The binder covered a surface of a WD40 repeat domain-containing protein from Actinomadura madurae, made up of several strands and their adjoining loops. Nonpolar side chains lay across the strands, with a cluster of charged residues to one side and the end of the target chain to the other.

Target sequence: MGPAPPPPGRRLRGHAAEIRAIAFSPSGRRLATAGLDRTVVVWDAARRSKWAVLTGHSDVVLGLDFSRDDRTLLSSGGDQTITAWDLDLRRAAATVSALR

The starting design was an 83-residue minibinder that met this surface with two helices and the loop between them.

Starting sequence: MDIKKVLKIVAIIFKFLKNSKKKKKNKIKFKDIFEVLKFFLKDLPKKDYEELIKEFKKQLKKIYSEEETKEFIKEAREFLKKL

Co-folded model of the target and the binder:
Amino acid sequence: MGPAPPPPGRRLRGHAAEIRAIAFSPSGRRLATAGLDRTVVVWDAARRSKWAVLTGHSDVVLGLDFSRDDRTLLSSGGDQTITAWDLDLRRAAATVSALR
Amino acid sequence: MDIKKVLKIVAIIFKFLKNSKKKKKNKIKFKDIFEVLKFFLKDLPKKDYEELIKEFKKQLKKIYSEEETKEFIKEAREFLKKL
């Protein structure tokens, strides 16, 4: 198996800036990281490789967690949005904005 | 069952709501919250719905008036019936 996942709150290869949020999926198969570069990266945990890059936040991503079934990821951002991401389709399924 | 996982999702959403309210930019309708939450409530046993409602009440008291909290809870119960 590849190297251990990087520690939370530090730089992670595949992010251009500091990580501010990290979560493991309940199954342990996926890791999500996000932070100051405004992207959410979902990793294959066993392979320690990027599985998906989820873009759409226009400011820092501050919160992350997975649904119980590993299929949906919640993210919250300083852009005053929350997004539910469909991980099978690798795109936003719902977004709520405080500015609208 | 995985009620604790759902409560972590709830905590993230309500922290977002609290921060949005502090900035006086909170244009979020309660139904919008339920549209996001539905993706995280899949297969939650109905026996856990009252614990979920308790957590909603706990978090909403930090954000909204008593009247607004009662309105949210009424809408949440209606939403849960339709799941």

All structures and binding effects described here are computed predictions, and none was measured. Every edit was made in the binder, and each mutant was compared with the baseline, the best design up to that point.

## Mutant 1

With Lys25 to Leu, in the loop between the helices, computed binding went up. The lysine had touched only target Leu99, whereas the leucine also reached Gln80 and Ala98, and a branched hydrocarbon probably suited this largely nonpolar patch better than a charged side chain. Elsewhere, binder Lys27 gained contact with target Leu99, and binder Val36 lost target Val96. This mutant became the baseline.

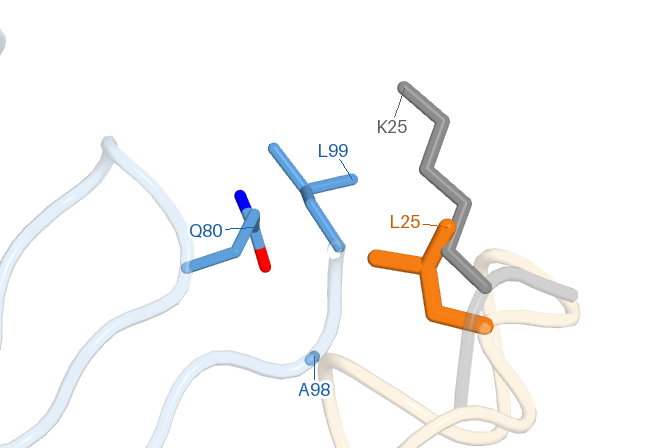
Lys25 to Leu beside target Gln80, Ala98 and Leu99, with the old side chain gray, the new one orange and target residues blue. The close-ups each come from a single predicted structure, whose polar contacts are dashed; the discussion ignores those that don't recur across predictions.

## Mutant 2

Lys27 to Glu, Glu35 to Leu and Phe40 to Tyr together reduced predicted binding sharply. Loop residue Lys27 had rested on target Ala98, Leu99 and Arg100. In the second helix, Glu35 had grazed target Ala94, while Phe40 had nestled among Phe66, Ser67, Thr72, Leu73, Leu74 and Ala84. The mutant could not be placed reliably. A hydroxyl may have fitted poorly in that enclosed site, but no edit was isolated.

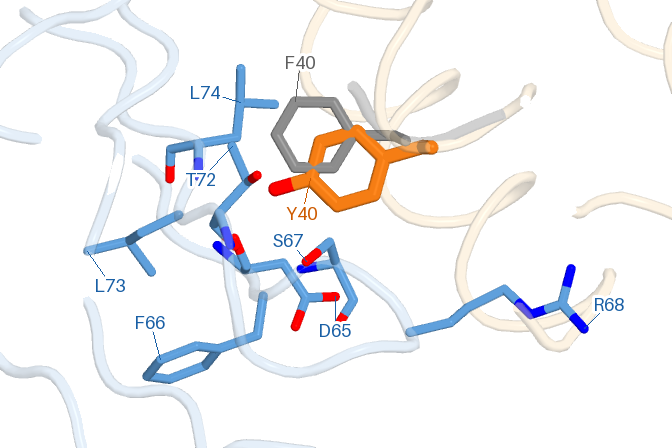
Phe40 to Tyr, laid onto the baseline pose, near target Phe66, Ser67, Thr72 and Leu74.

## Mutant 3

When Lys5 to Trp, Ile13 to Asp and Lys27 to Gln were combined, computed binding went down steeply, and no dependable complex emerged. In the first helix, Lys5 had formed a salt bridge with target Asp65 and a hydrogen bond to the Phe66 backbone, while Ile13 had lain against target Leu74 and Ile82. Losing the charge pair and putting a carboxylate against hydrocarbon were both plausible costs, inseparable here from the loop edit.

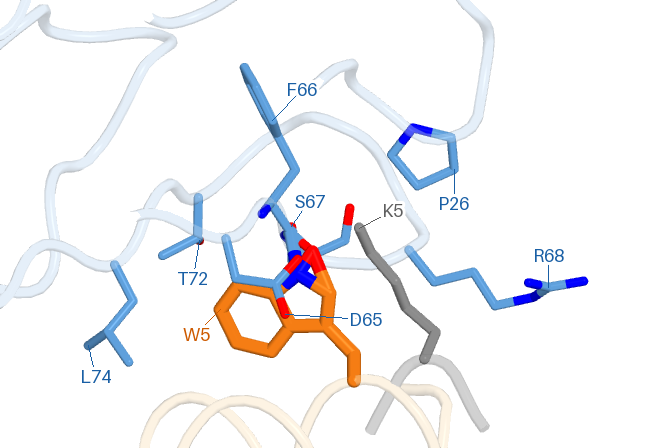
Lys5 to Trp near target Pro26, Asp65, Phe66 and Arg68.

## Mutant 4

Lys8 to Arg with Val36 to Ile improved predicted binding. In the first helix, Lys8 had only brushed target Asp65, but the longer arginine formed a salt bridge with it. In the second, Val36 had touched target Ile82 and Ala94, and the isoleucine, larger by one carbon, met Thr83, Ala94 and Val96. Binder Phe16 lost contact with target Val96. Either edit could have supplied the gain, and both entered the baseline.

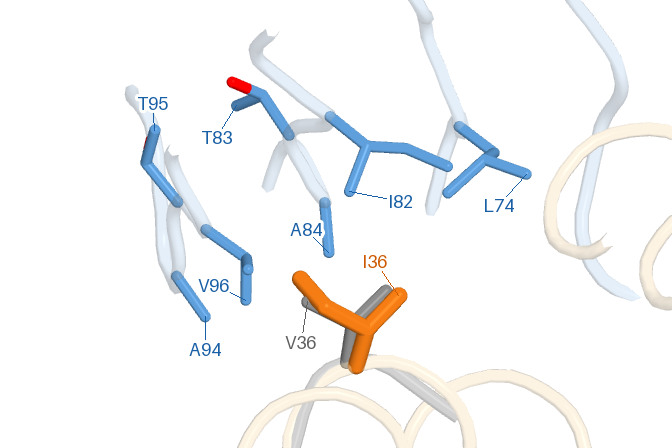
Val36 to Ile among target Ile82, Thr83, Ala94 and Val96.

## Mutant 5

For Ile9 to Gln, Lys23 to Thr and Lys27 to Leu, predicted binding was greatly reduced. Ile9, in the first helix, had covered target Asp65 and Leu74; Lys23 had leaned on target Gln80, and Lys27 on the end of the target chain. The mutant's position was uncertain. A polar amide beside target Leu74 may have been unfavorable, though the other edits could also have mattered.

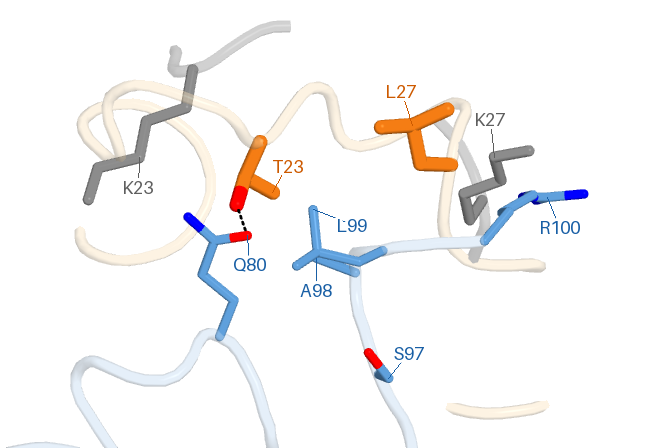
Lys27 to Leu and Lys23 to Thr near target Gln80, Ala98, Leu99 and Arg100.

## Mutant 6

Lys5 to Asn alone sent computed binding far down. The lysine had paired with target Asp65, hydrogen-bonded to the Phe66 backbone and touched Pro26 and Arg68. The shorter, neutral asparagine instead made hydrogen bonds to target Arg68 and Asp69, and binder Lys27 lost target Ala98. The new bonds apparently could not replace a long, positive side chain reaching Asp65.

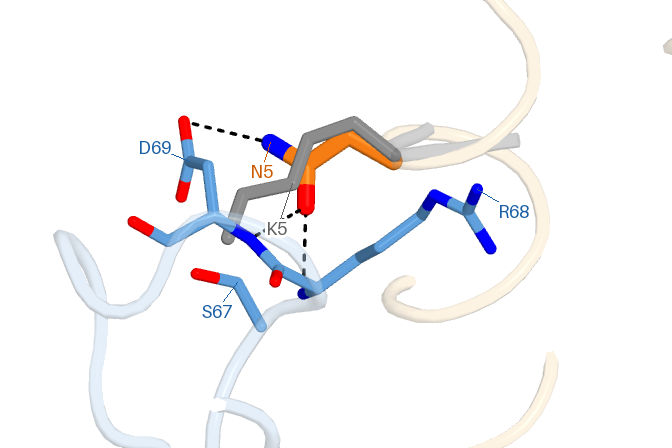
Lys5 to Asn, with the old binder laid onto the new pose, near target Ser67, Arg68 and Asp69.

## Mutant 7

After Phe16 to Glu, in the first helix, predicted binding was strongly reduced. The ring had spread over target Gln80, Thr81 and Ile82, and the mutant had no credible docked arrangement. Glutamate presumably failed to cover that strand and would have been costly to bury against Ile82.

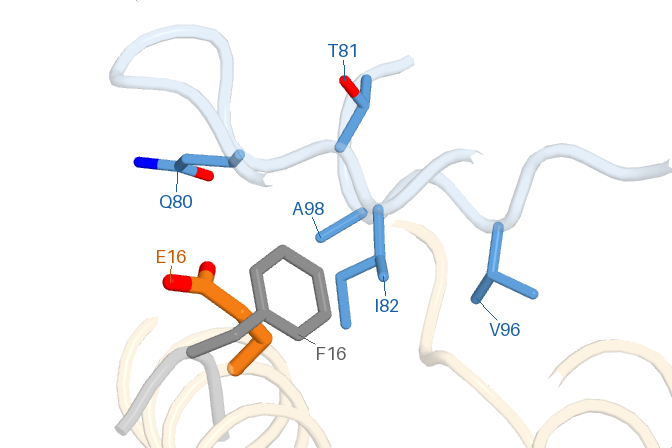
Phe16 to Glu near target Gln80, Thr81, Ile82 and Val96.

## Mutant 8

Phe40 to Leu caused a large fall in computed binding. The phenylalanine had fitted among target Ser67, Thr72, Leu73, Leu74 and Ala84, whereas the mutant could not be docked with confidence. Since leucine is also nonpolar, the site seemed to require the size and flat shape of the ring.

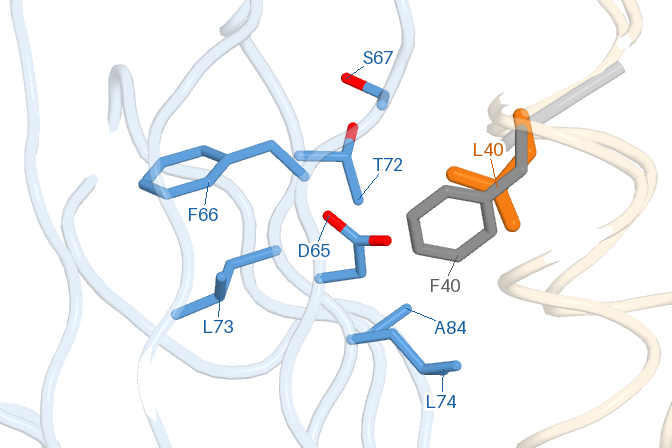
Phe40 to Leu, laid onto the baseline pose, near target Ser67, Thr72, Leu74 and Ala84.

## Mutant 9

With Asp43 to Gln, in the loop after the second helix, predicted binding was much reduced. The aspartate had made only glancing contact with target Arg68, and the glutamine lay against Asp69. Some attraction to Arg68 may have been lost, but these contacts did not explain so large an effect.

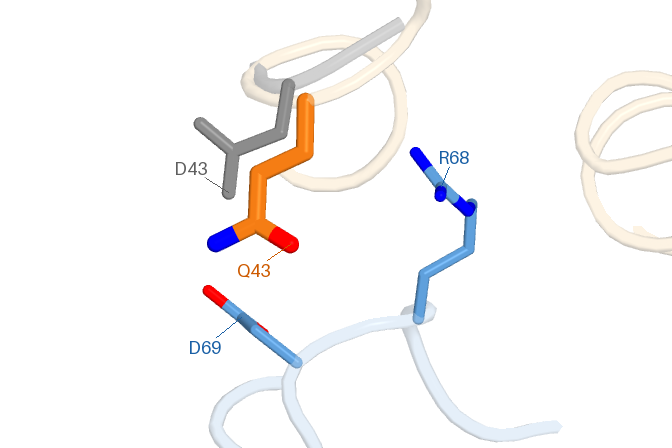
Asp43 to Gln beside target Arg68 and Asp69.

## Mutant 10

Asp32 to Leu and Asp43 to Gly drove computed binding down heavily, leaving the complex ill defined. Asp32, in the second helix, had touched target Val96, which might seem a suitable partner for leucine. Any benefit could have been masked by the loss of Asp43, whose replacement had already been costly in mutant 9.

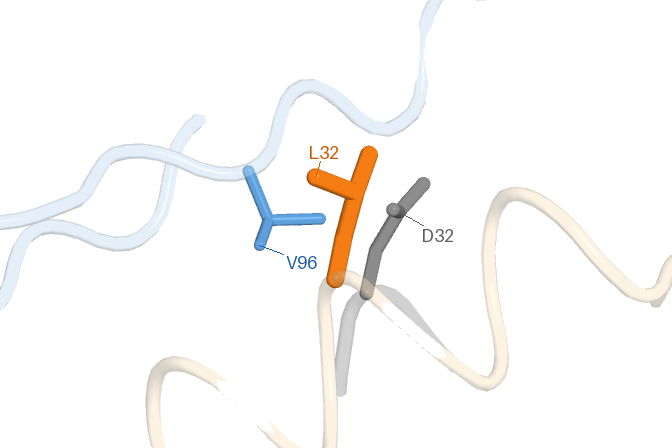
Asp32 to Leu beside target Val96.

## Mutant 11

Lys5 to Glu with Phe40 to Leu reduced predicted binding severely, and no reliable placement was found. Glutamate would have faced target Asp65 with a like charge where lysine had formed a salt bridge. Leu40 had been damaging alone, however, so the cost of the charge reversal remained unknown.

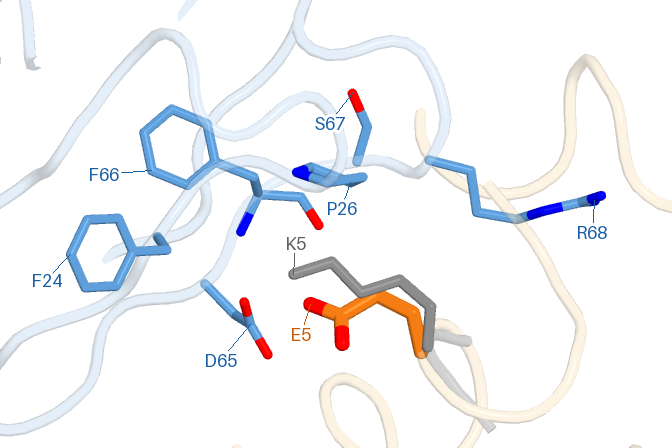
Lys5 to Glu, laid onto the baseline pose, near target Pro26, Asp65, Phe66 and Arg68.

## Mutant 12

On pairing Phe40 to Leu with Asp43 to Asn, computed binding went down by a wide margin, without a trustworthy complex. Removing the ring from beside target Leu74 was probably enough, as in mutant 8. Little could be learned about neutralizing the aspartate near target Arg68.

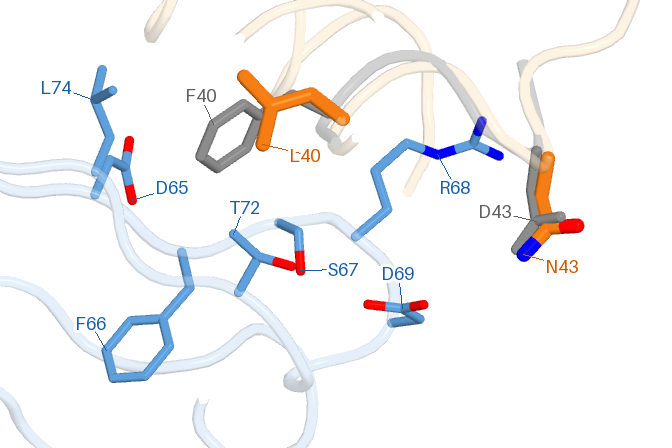
Phe40 to Leu and Asp43 to Asn, laid onto the baseline pose, near target Arg68, Asp69, Thr72 and Leu74.

## Mutant 13

With Val6 to Ile, Ile13 to Val and Ser20 to Ala, all in the first helix, computed binding went up. Val6 had touched target Arg68, but Ile6 had no consistent partner. Val13 kept target Ile82 while giving up Leu74, and Ala20 skimmed Ala98 where the serine had also skimmed Gln80. Binder Phe16 regained target Val96.

The edited residues thus lost contacts, which did not account for the gain. Alanine may have stabilized the helix, or the smaller valine may have let it settle differently. All three edits were carried into the baseline.

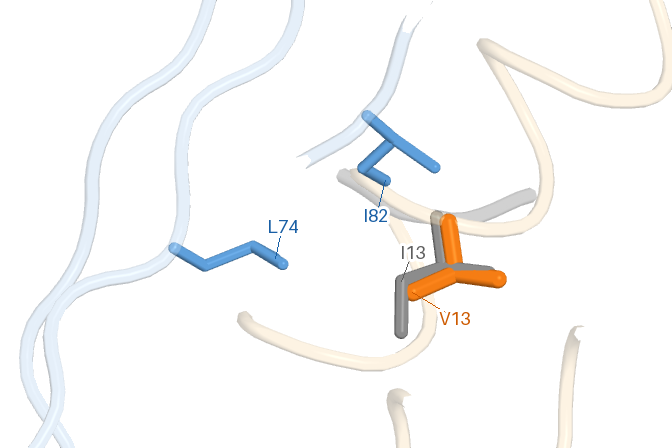
Ile13 to Val beside target Leu74 and Ile82.

## Mutant 14

Asp2 to Lys together with Phe16 to Tyr left predicted binding markedly reduced. Asp2, at the start of the first helix, had formed a salt bridge with target Arg68, and Phe16 had covered target Gln80, Thr81, Ile82 and Val96. The mutant's placement was unresolved. Charge repulsion, the added hydroxyl or both could have been responsible.

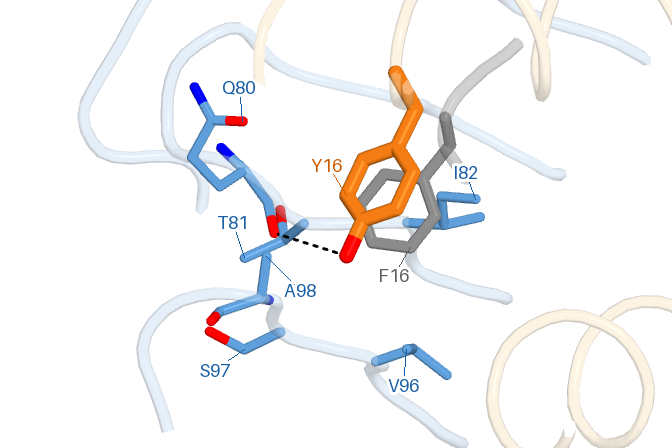
Phe16 to Tyr near target Gln80, Thr81, Ile82 and Val96.

## Mutant 15

Asp2 to Lys by itself also brought computed binding far down. The salt bridge to target Arg68 vanished, and the lysine found no lasting partner. Binder Ile9 lost target Asp65 and Leu74, and Val13 lost Ile82, despite new contacts from binder Phe16, Ile36 and Asp43. The charge pair had probably helped seat the first helix. Its loss could explain mutant 14, leaving the effect of Tyr16 open.

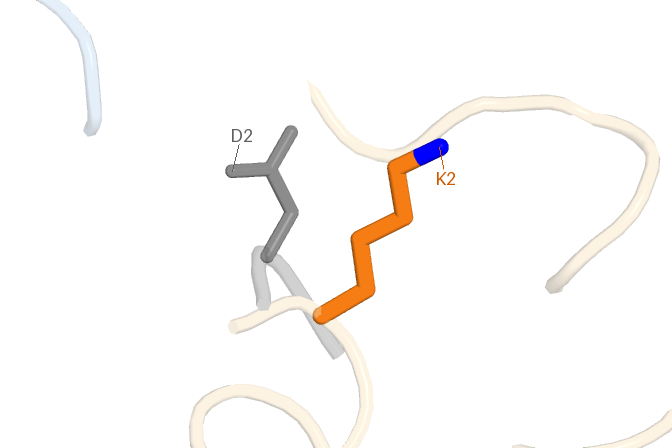
Asp2 to Lys, with the old binder laid onto the new pose and no target residue close enough to be drawn.

## Mutant 16

Predicted binding was substantially reduced by Ile28 to Asp with Lys42 to Arg. Loop residue Ile28 had lain on target Val96 and Ala98, and Lys42, in the second helix, had formed a salt bridge with target Asp69. Neither replacement held a stable contact. Binder Lys15 and Asn19 gained hydrogen bonds to target Leu62 and Gln80, respectively, but Ile9 and Val13 lost their packing. A charge on the nonpolar patch was a plausible cause, although neither edit was tried alone.

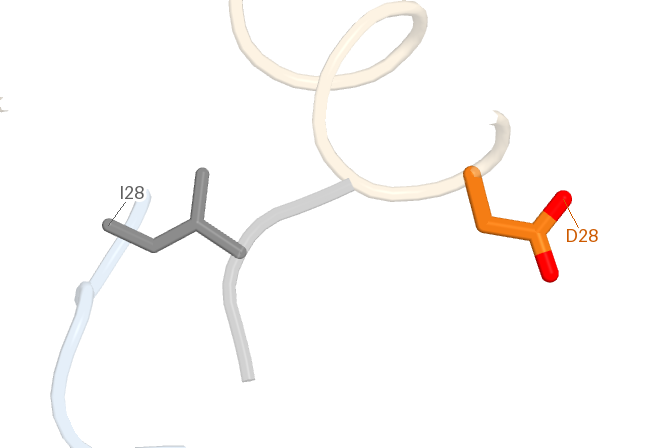
Ile28 to Asp, with the old binder laid onto the new pose and no target residue near enough to be drawn.

## Mutant 17

With Arg8 to Ile, Leu25 to Lys and Ile36 to Val, computed binding went down greatly. Ile8 still touched target Asp65 but could not form the salt bridge, and Lys25 lost target Gln80, consistent with mutant 1. Val36 kept the isoleucine's partners and added target Thr95. Binder Ile12 and Phe16 gained contacts, while Ile9 and Val13 again lost theirs. The first two edits seemed the likelier causes, but their shares could not be separated.

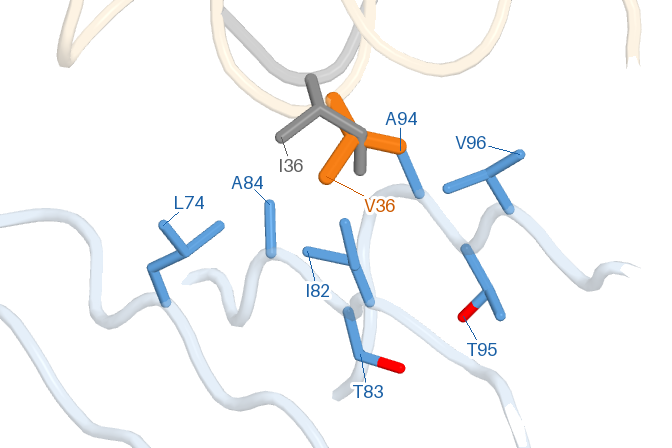
Ile36 to Val among target Ile82, Thr83, Ala94, Thr95 and Val96.

## Final design

Mutant 13 was the best design overall, with a confidently modelled interface and predicted binding greatly improved over the start. It carried Val6 to Ile, Lys8 to Arg, Ile13 to Val, Ser20 to Ala, Lys25 to Leu and Val36 to Ile.

Final sequence: MDIKKILRIVAIVFKFLKNAKKKKLNKIKFKDIFEILKFFLKDLPKKDYEELIKEFKKQLKKIYSEEETKEFIKEAREFLKKL

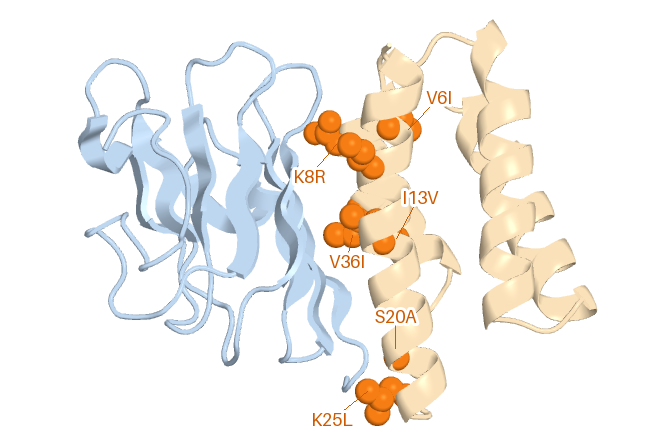
The final complex, with the target pale blue, the binder pale orange and side chains that differ from the start as orange spheres.

The predictions favored a nonpolar center on the target's strands. Binder Phe40 beside target Leu74 and Phe16 over target Ile82 had the clearest support, surrounded by aliphatic residues at binder positions 9, 12, 13 and 36, and by Phe39. Toward the end of the target chain, leucine was preferred to lysine at binder position 25, with Ile28 covering target Val96 and Ala98.

At the charged edge, the predictions favored long, positive side chains at binder positions 5 and 8 facing target Asp65, and an acidic residue at position 2 facing target Arg68. Keeping binder Asp43 was also favored, for unclear reasons. They argued against shrinking Phe40, putting charge on the nonpolar center, and neutralizing or reversing the charges that paired with the target.